Engineer: A glutamate on one helix touches all three binding loops of the starting nanobody. It belongs to the target, a HIT family protein from Bdellovibrionota.

Target: MNCPLCERSKNTAEGKYPFLIHEFKNSYLYLGEHQYYQGYCVLVTKDHYREMTDVPSPKREELFQEMMRAHEVIQKVFQPKKMNMCSLGNVVDHVHWHFFPRYESDPNFKNPPWLQMQHFDSAKVSPEKRDELIEILKNAFSSK

Starting nanobody: EVQLVESGGGLVQAGGSLRLSCVASGIGPNLPGSAWYRQPPGNERDWVATIIFKLIRYADSVKGRFTVSRDNAKNTLYLQMNSLEPEDTATYYCWDYKRAIWGQGTLVTVSS

Computed backbone of the complex, before any changes:
Amino acid sequence: MNCPLCERSKNTAEGKYPFLIHEFKNSYLYLGEHQYYQGYCVLVTKDHYREMTDVPSPKREELFQEMMRAHEVIQKVFQPKKMNMCSLGNVVDHVHWHFFPRYESDPNFKNPPWLQMQHFDSAKVSPEKRDELIEILKNAFSSK
Amino acid sequence: EVQLVESGGGLVQAGGSLRLSCVASGIGPNLPGSAWYRQPPGNERDWVATIIFKLIRYADSVKGRFTVSRDNAKNTLYLQMNSLEPEDTATYYCWDYKRAIWGQGTLVTVSS
Repeated sequence: MNCPLCERSKNTAEGKYPFLIHEFKNSYLYLGEHQYYQGYCVLVTKDHYREMTDVPSPKREELFQEMMRAHEVIQKVFQPKKMNMCSLGNVVDHVHWHFFPRYESDPNFKNPPWLQMQHFDSAKVSPEKRDELIEILKNAFSSK
Repeated sequence: EVQLVESGGGLVQAGGSLRLSCVASGIGPNLPGSAWYRQPPGNERDWVATIIFKLIRYADSVKGRFTVSRDNAKNTLYLQMNSLEPEDTATYYCWDYKRAIWGQGTLVTVSS
């Protein structure tokens, strides 16, 4: 009951979390609250699963397709040199994926994005930029 | 209703330069995310360049030769094309990510 991503999913369903880009059948795609790497997004399963291997078929396969679609759209919009996709969960064990677009001009481009995490709080996105990035990404889902 | 109108195309010899413009009409200055695409004769539309806020990206084939820029006060997106090659011959389109609309296109022909 203390899962912050379950709470986020509840707030999303009630229209109370303003970072939603796209609702898939089994997941929500959110704009990341910081934009140190522009285009940072998080995909969160609607239901709480600790591991992807706990998800029954056919939902597991549907989630894989949703994850791949999110990857494709973010990549098409931001045109990164490389996407970094991470599924960790050591702190919050609700299945989710981080998508970090990486650009060759990034500090420490060849290192994982987490080595720069001390800068993430100072890169919190303004409401105005948040809303513009969300609109851009929403429309990219419609054009495919 | 918003419309995008490209201009600045034409015939140019290889090695030459052109500057394309894309003017957005119908609303105030707000082009936070825009792109240039091009469609060579008989081919699909290819991505050329993107500008979203301060992020600027180029296709490998145009890096170092093309420069995208934006004047938000005029709702205008620019593409400066230098060192043009015959392979750059295409109809160039601007795209607005926020509204998901294309312009009508402007033809660029690069002769050898």

How do they meet?

Analyst: Structures and binding outcomes here are all computed, not measured. Numbering runs sequentially along each chain, without an antibody scheme. That glutamate, E132, meets binder P32 in CDR1, F53 in CDR2 and K98 in CDR3. CDR2 also reaches target F78, Q79 and Y103.

Engineer: What do the binder edits T50→Q and R57→Q do in CDR2?

Analyst: Together they are predicted to improve binding. T50 only grazes the target, whereas Q50 hydrogen-bonds to its backbone at V77 and F78. Q57 gives up arginine's salt bridge to target E104 but bonds to the backbone of F78 as well as Q79. Amides seem to suit this exposed backbone, despite contacts lost elsewhere. Both edits carry forward.

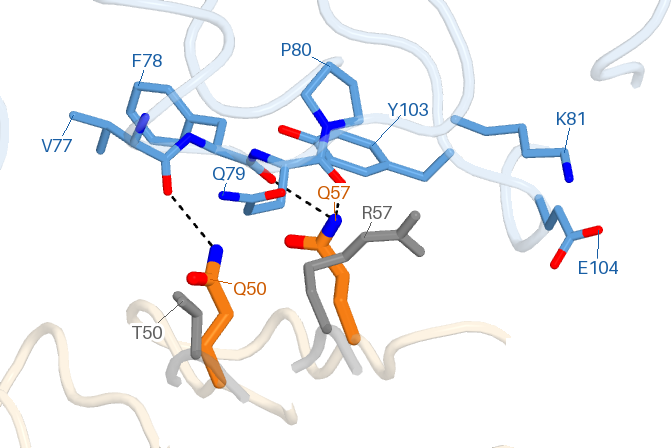
R57→Q and T50→Q near target V77, F78, Q79 and E104, with old side chains gray, new ones orange and target residues blue. Throughout, dashed lines are the polar contacts of just the one model drawn; only those that persist from model to model count as bonds in the text.

Engineer: On that design, what about F53→V and Y97→R?

Analyst: The pair is predicted to be very damaging. Binder F53 rests against target K129, E132 and L133, and Y97, in CDR3, against I136. Losing both rings may strip away nonpolar packing, but the candidate has no reliable placement to show new contacts.

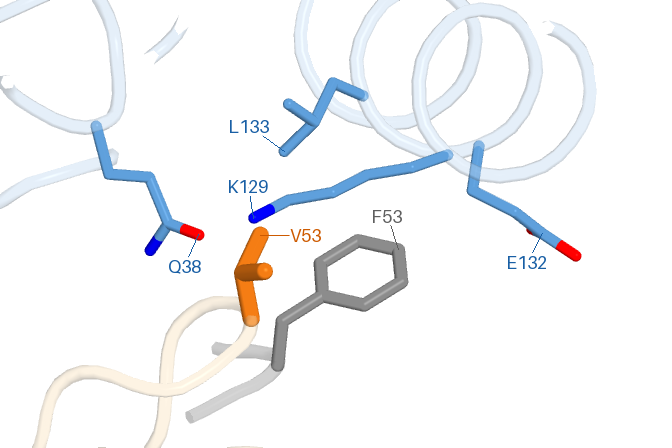
F53→V overlaid on the earlier pose, near target K129, E132 and L133.

Engineer: And Q50→T with Y97→H?

Analyst: They are predicted to impair binding severely. The pose is uncertain, but threonine probably falls short of the target backbone again, and histidine offers target I136 a smaller, more polar ring.

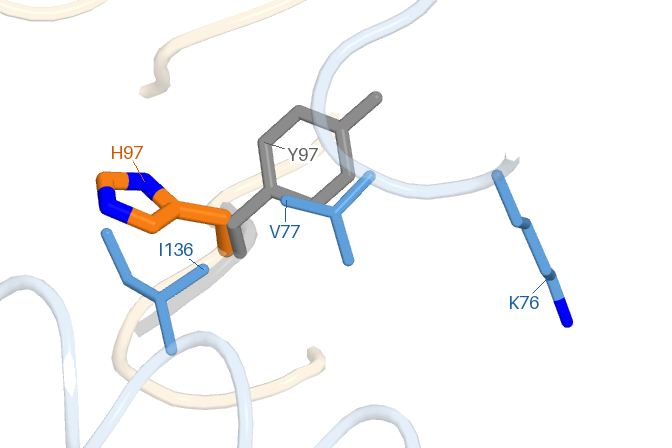
Y97→H overlaid on the earlier pose, near target V77 and I136.

Engineer: Suppose CDR2 takes I52→L, F53→A, L55→W and Q57→N.

Analyst: That is predicted to be highly damaging. Binder I52 normally fits against target Q38, V77 and F78, and L55 against Q38 and Y103. Reshaping these while shortening two neighbours may spoil the fit, though no dependable model emerges.

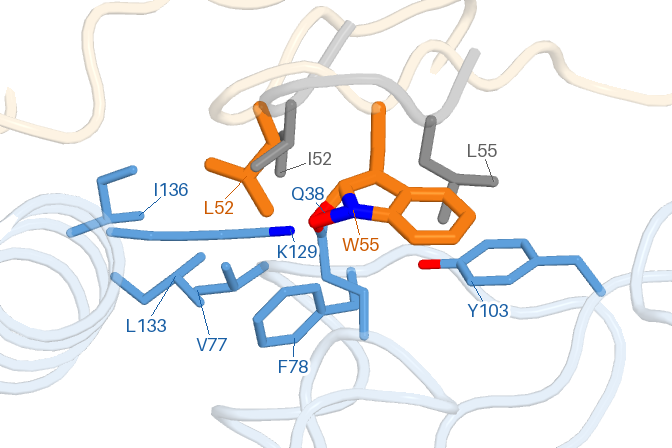
I52→L and L55→W beside target Q38, F78 and Y103.

Engineer: How do Q50→D and L55→I fare?

Analyst: Predicted binding is greatly impaired, and the pose is unresolved. Aspartate is shorter than glutamine and cannot donate hydrogen bonds to backbone carbonyls, while isoleucine branches earlier than leucine beside target Y103. Either could matter.

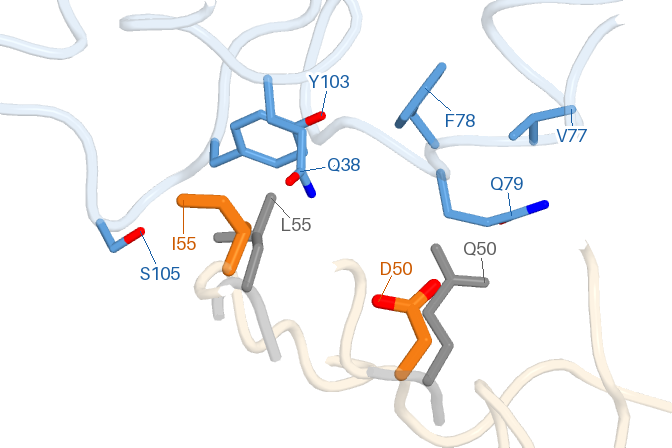
L55→I and Q50→D beside target V77, F78 and Y103.

Engineer: What about G33→E in CDR1 and A100→L in CDR3?

Analyst: This candidate is predicted to be very damaging. The small originals just brush target I136 and N139, respectively. Larger side chains may lack room, but without a trustworthy pose the contacts cannot explain it.

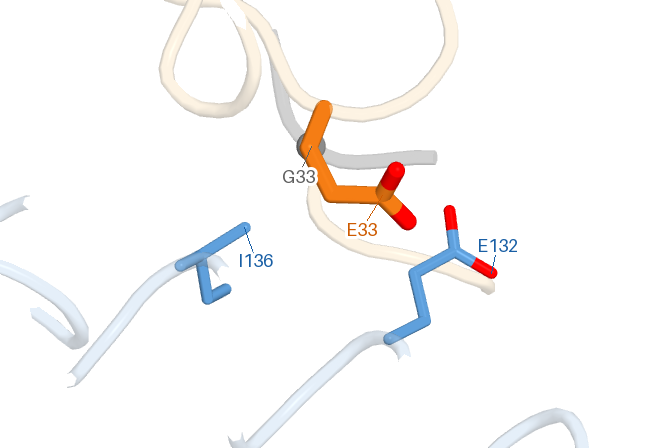
G33→E beside target E132 and I136.

Engineer: And P32→G, Q50→R, I52→L and F53→N?

Analyst: They are predicted to impair binding sharply, leaving no clear docking. Binder P32 and F53 both lean on target E132, and their replacements offer less nonpolar surface. Arginine may also overshoot the backbone that Q50 reaches.

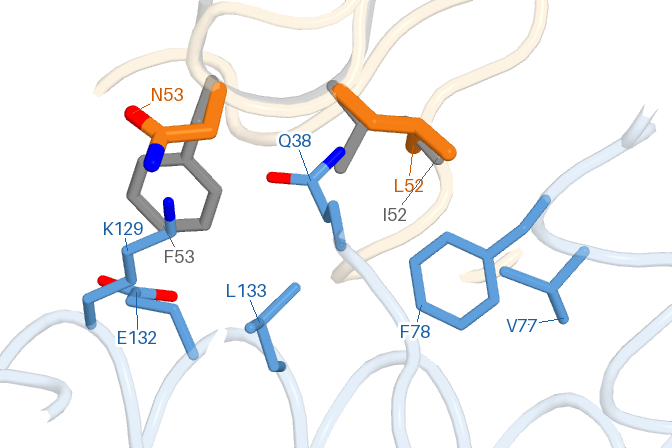
I52→L and F53→N overlaid on the earlier pose, near target F78, E132 and L133.

Engineer: What happens with G33→N, F53→L, K98→Y and A100→V?

Analyst: The set is predicted to be severely damaging. It removes binder K98's salt bridge to target E132 and the ring at 53, while enlarging two small residues. The new contacts are unknown, and no single edit can be blamed.

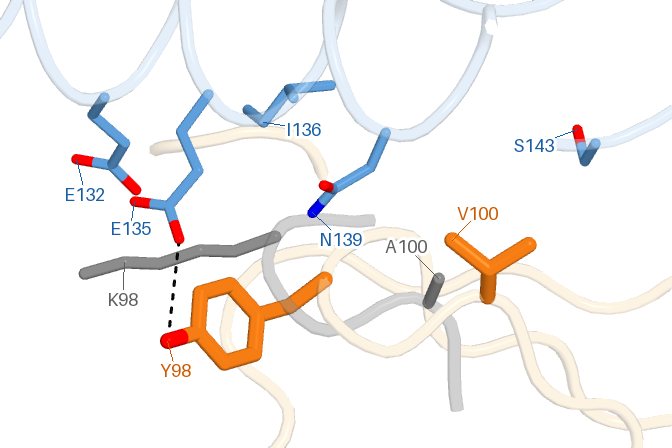
K98→Y and A100→V beside target E132, E135 and N139.

Engineer: Consider Q50→S, L55→Y, K98→R and R99→S.

Analyst: These are predicted to impair binding, though less drastically. Binder Y55 keeps leucine's partners, and R98 keeps the salt bridge while leaving target E135. However, S50 makes no lasting contact and Q57 loses both bonds to the target backbone, which plausibly explains the decline.

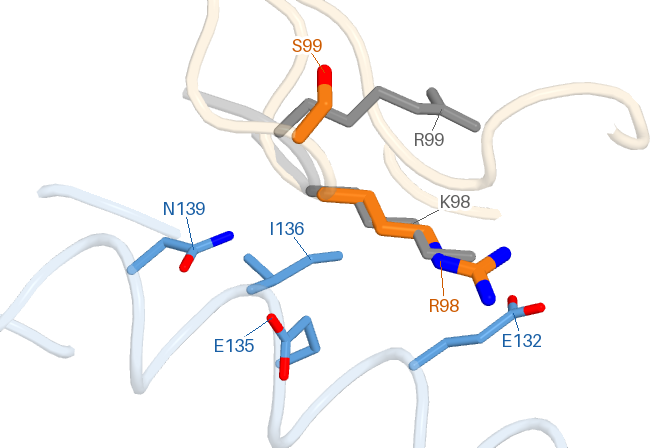
K98→R and R99→S beside target E132, E135 and N139.

Engineer: What of Q57→M and Y97→H?

Analyst: They are predicted to be strongly damaging, with no settled pose. Methionine cannot reproduce the amide's hydrogen bonds to target F78 and Q79, and histidine may cover target I136 less well.

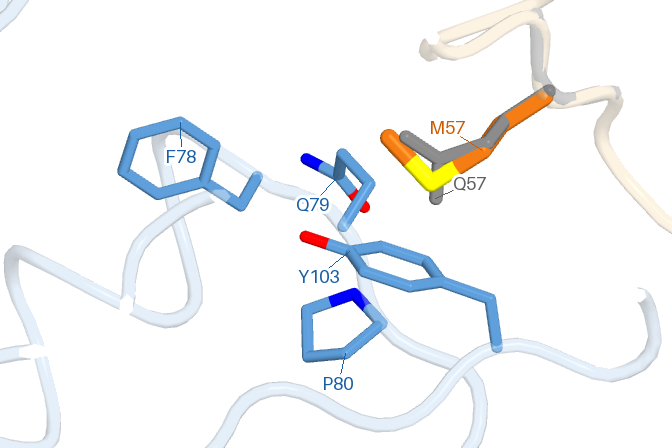
Q57→M overlaid on the earlier pose, near target F78, Q79 and Y103.

Engineer: And I52→M with K98→N?

Analyst: A large impairment of binding is predicted. The placement is unreliable, but flexible methionine may fit target V77 and F78 less snugly, and asparagine lacks lysine's charge and reach toward target E132 and E135.

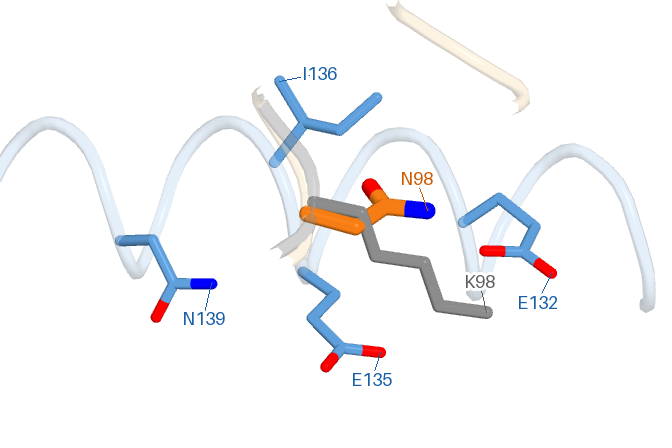
K98→N overlaid on the earlier pose, near target E132 and E135.

Engineer: How about Y97→L and R99→H in CDR3?

Analyst: The pair is predicted to be advantageous, giving the best design so far. Like their predecessors, L97 lies against target I136 and H99 skims target N139. Binder P32 gains contact with I136, while Q57 loses its bond to target F78. These small shifts do not clearly explain the gain.

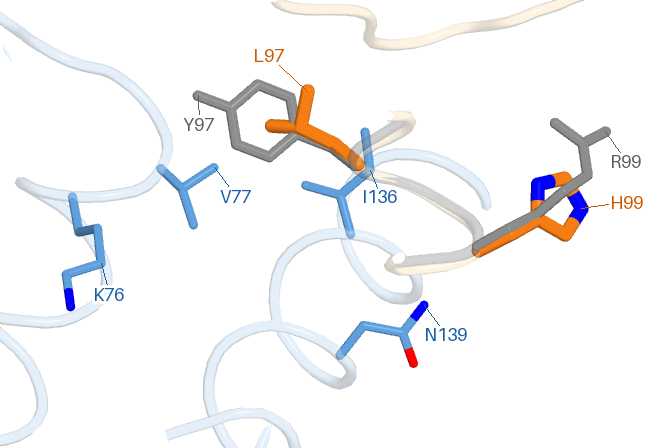
Y97→L and R99→H beside target I136 and N139.

Engineer: From there, what do L97→Y and K98→Y do?

Analyst: They are predicted to impair binding greatly, so neither is kept. The salt bridge to target E132 goes, and adjacent rings may be hard to accommodate near target I136, although no credible pose confirms that.

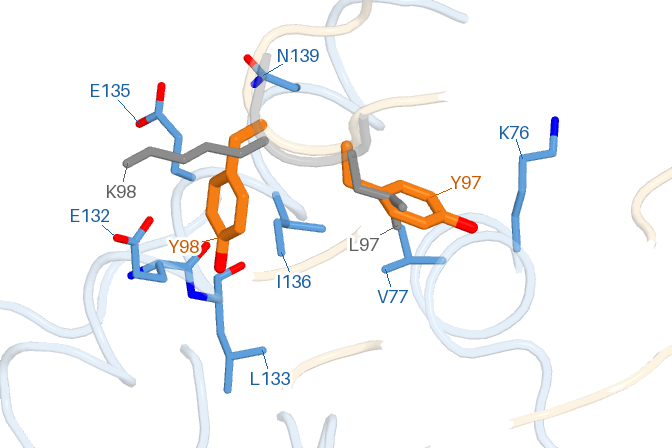
K98→Y and L97→Y overlaid on the earlier pose, near target E132 and I136.

Engineer: What if L97→Y and K98→Y come with P32→I and K54→E?

Analyst: That combination is predicted to improve binding and becomes the best design so far. Y97 keeps target I136 and adds packing and a hydrogen bond at V77, plus a backbone bond to N139. Y98 loses the salt bridge but spreads across target E132, E135 and I136. I32 touches E132 without proline's I136 contact, and E54, unlike lysine, grazes target K129. The edits at 32 and 54 alone separate this candidate from the previous one, so one or both rescue the tyrosines, perhaps by freeing CDR1 or easing repulsion from K129.

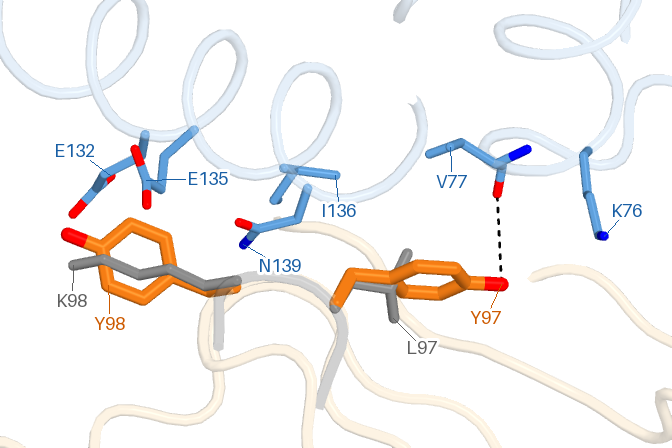
K98→Y and L97→Y beside target V77, E132, I136 and N139.

Engineer: On that design, what about I52→V and Y98→A?

Analyst: They are predicted to be very damaging, and the docking is unclear. Both trim side chains, probably reducing contact with target V77 and F78 and uncovering the helix around target I136.

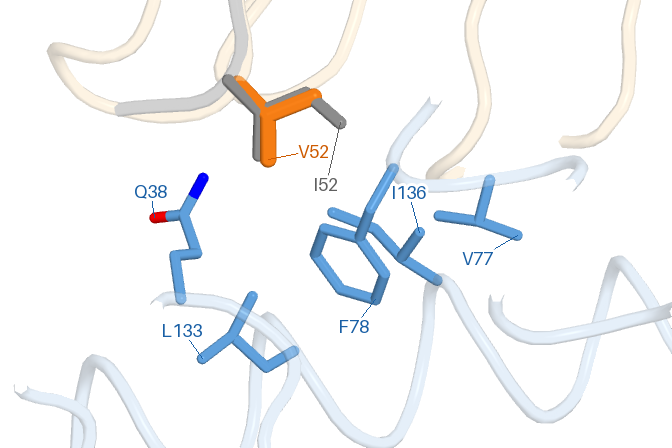
I52→V beside target Q38, V77 and F78.

Engineer: And F53→M with Y97→R?

Analyst: Predicted binding is heavily impaired, with no convincing arrangement. Methionine lacks the flat ring that meets target L133, and arginine would bring charge toward nonpolar target V77 and I136.

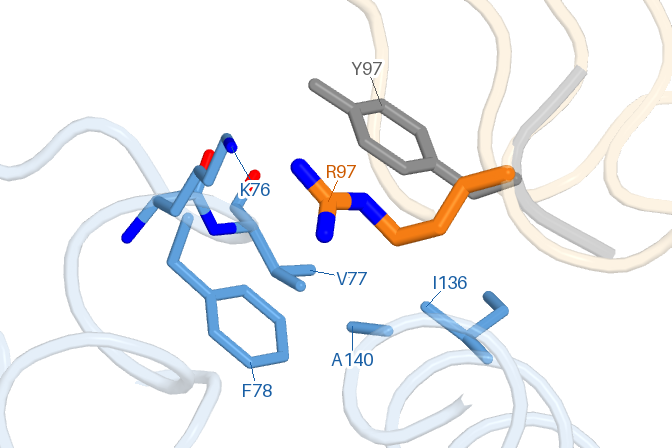
Y97→R overlaid on the earlier pose, near target K76, V77 and I136.

Engineer: What comes of L55→F, Q57→E, Y98→D and A100→Y?

Analyst: They are predicted to be highly damaging. The new acids could be repelled by target E104, E132 and E135, and the rings could crowd target Y103 and N139. With no firm pose, both ideas remain inferences.

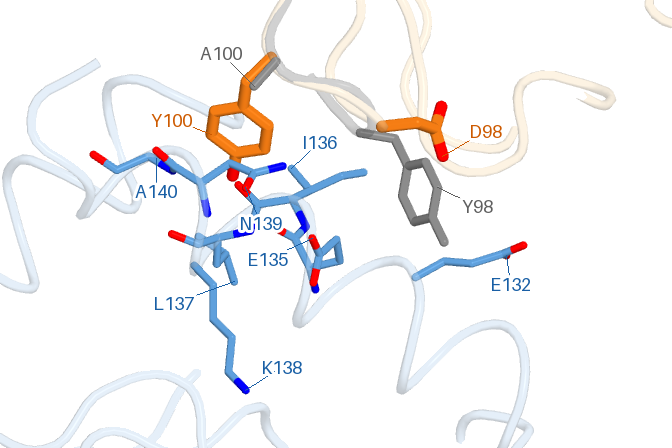
Y98→D and A100→Y overlaid on the earlier pose, near target E132, E135 and N139.

Engineer: Which design is best overall?

Analyst: The one carrying P32→I, T50→Q, K54→E, R57→Q, K98→Y and R99→H. It is predicted to bind far better than the start, with a confidently modelled interface.

Final design: EVQLVESGGGLVQAGGSLRLSCVASGIGPNLIGSAWYRQPPGNERDWVAQIIFELIQYADSVKGRFTVSRDNAKNTLYLQMNSLEPEDTATYYCWDYYHAIWGQGTLVTVSS

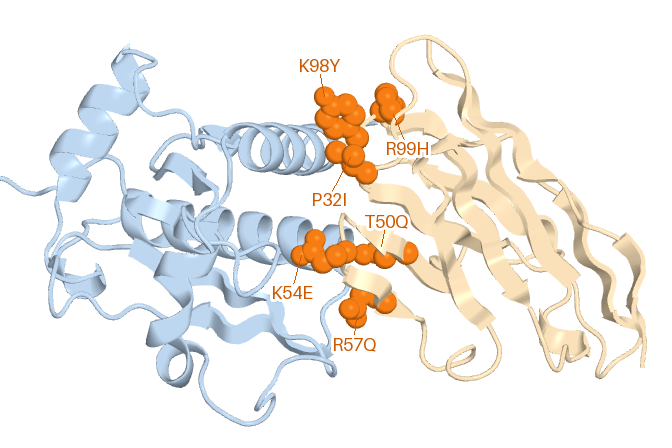
The final complex, target pale blue and binder pale orange, with side chains that differ from the start as orange spheres.

Engineer: What does this target want from a binder?

Analyst: The predictions favor glutamines at binder 50 and 57, the first bonding to the backbone of target V77 and F78, the second resting on Y103. They favor hydrophobic I52, F53 and L55 between them, with framework W47 on target Q79 and K63 pairing with target E104. In CDR3, they favor leucine or tyrosine at 97 over target I136. Position 98 suits lysine or tyrosine, the latter only alongside the edits at 32 and 54.

They disfavor candidates that replace Q50 or I52, remove the ring at 53, put histidine or arginine at 97, shorten 98, or enlarge G33 and A100. Since every candidate combines edits, each of these preferences may depend on its neighbours.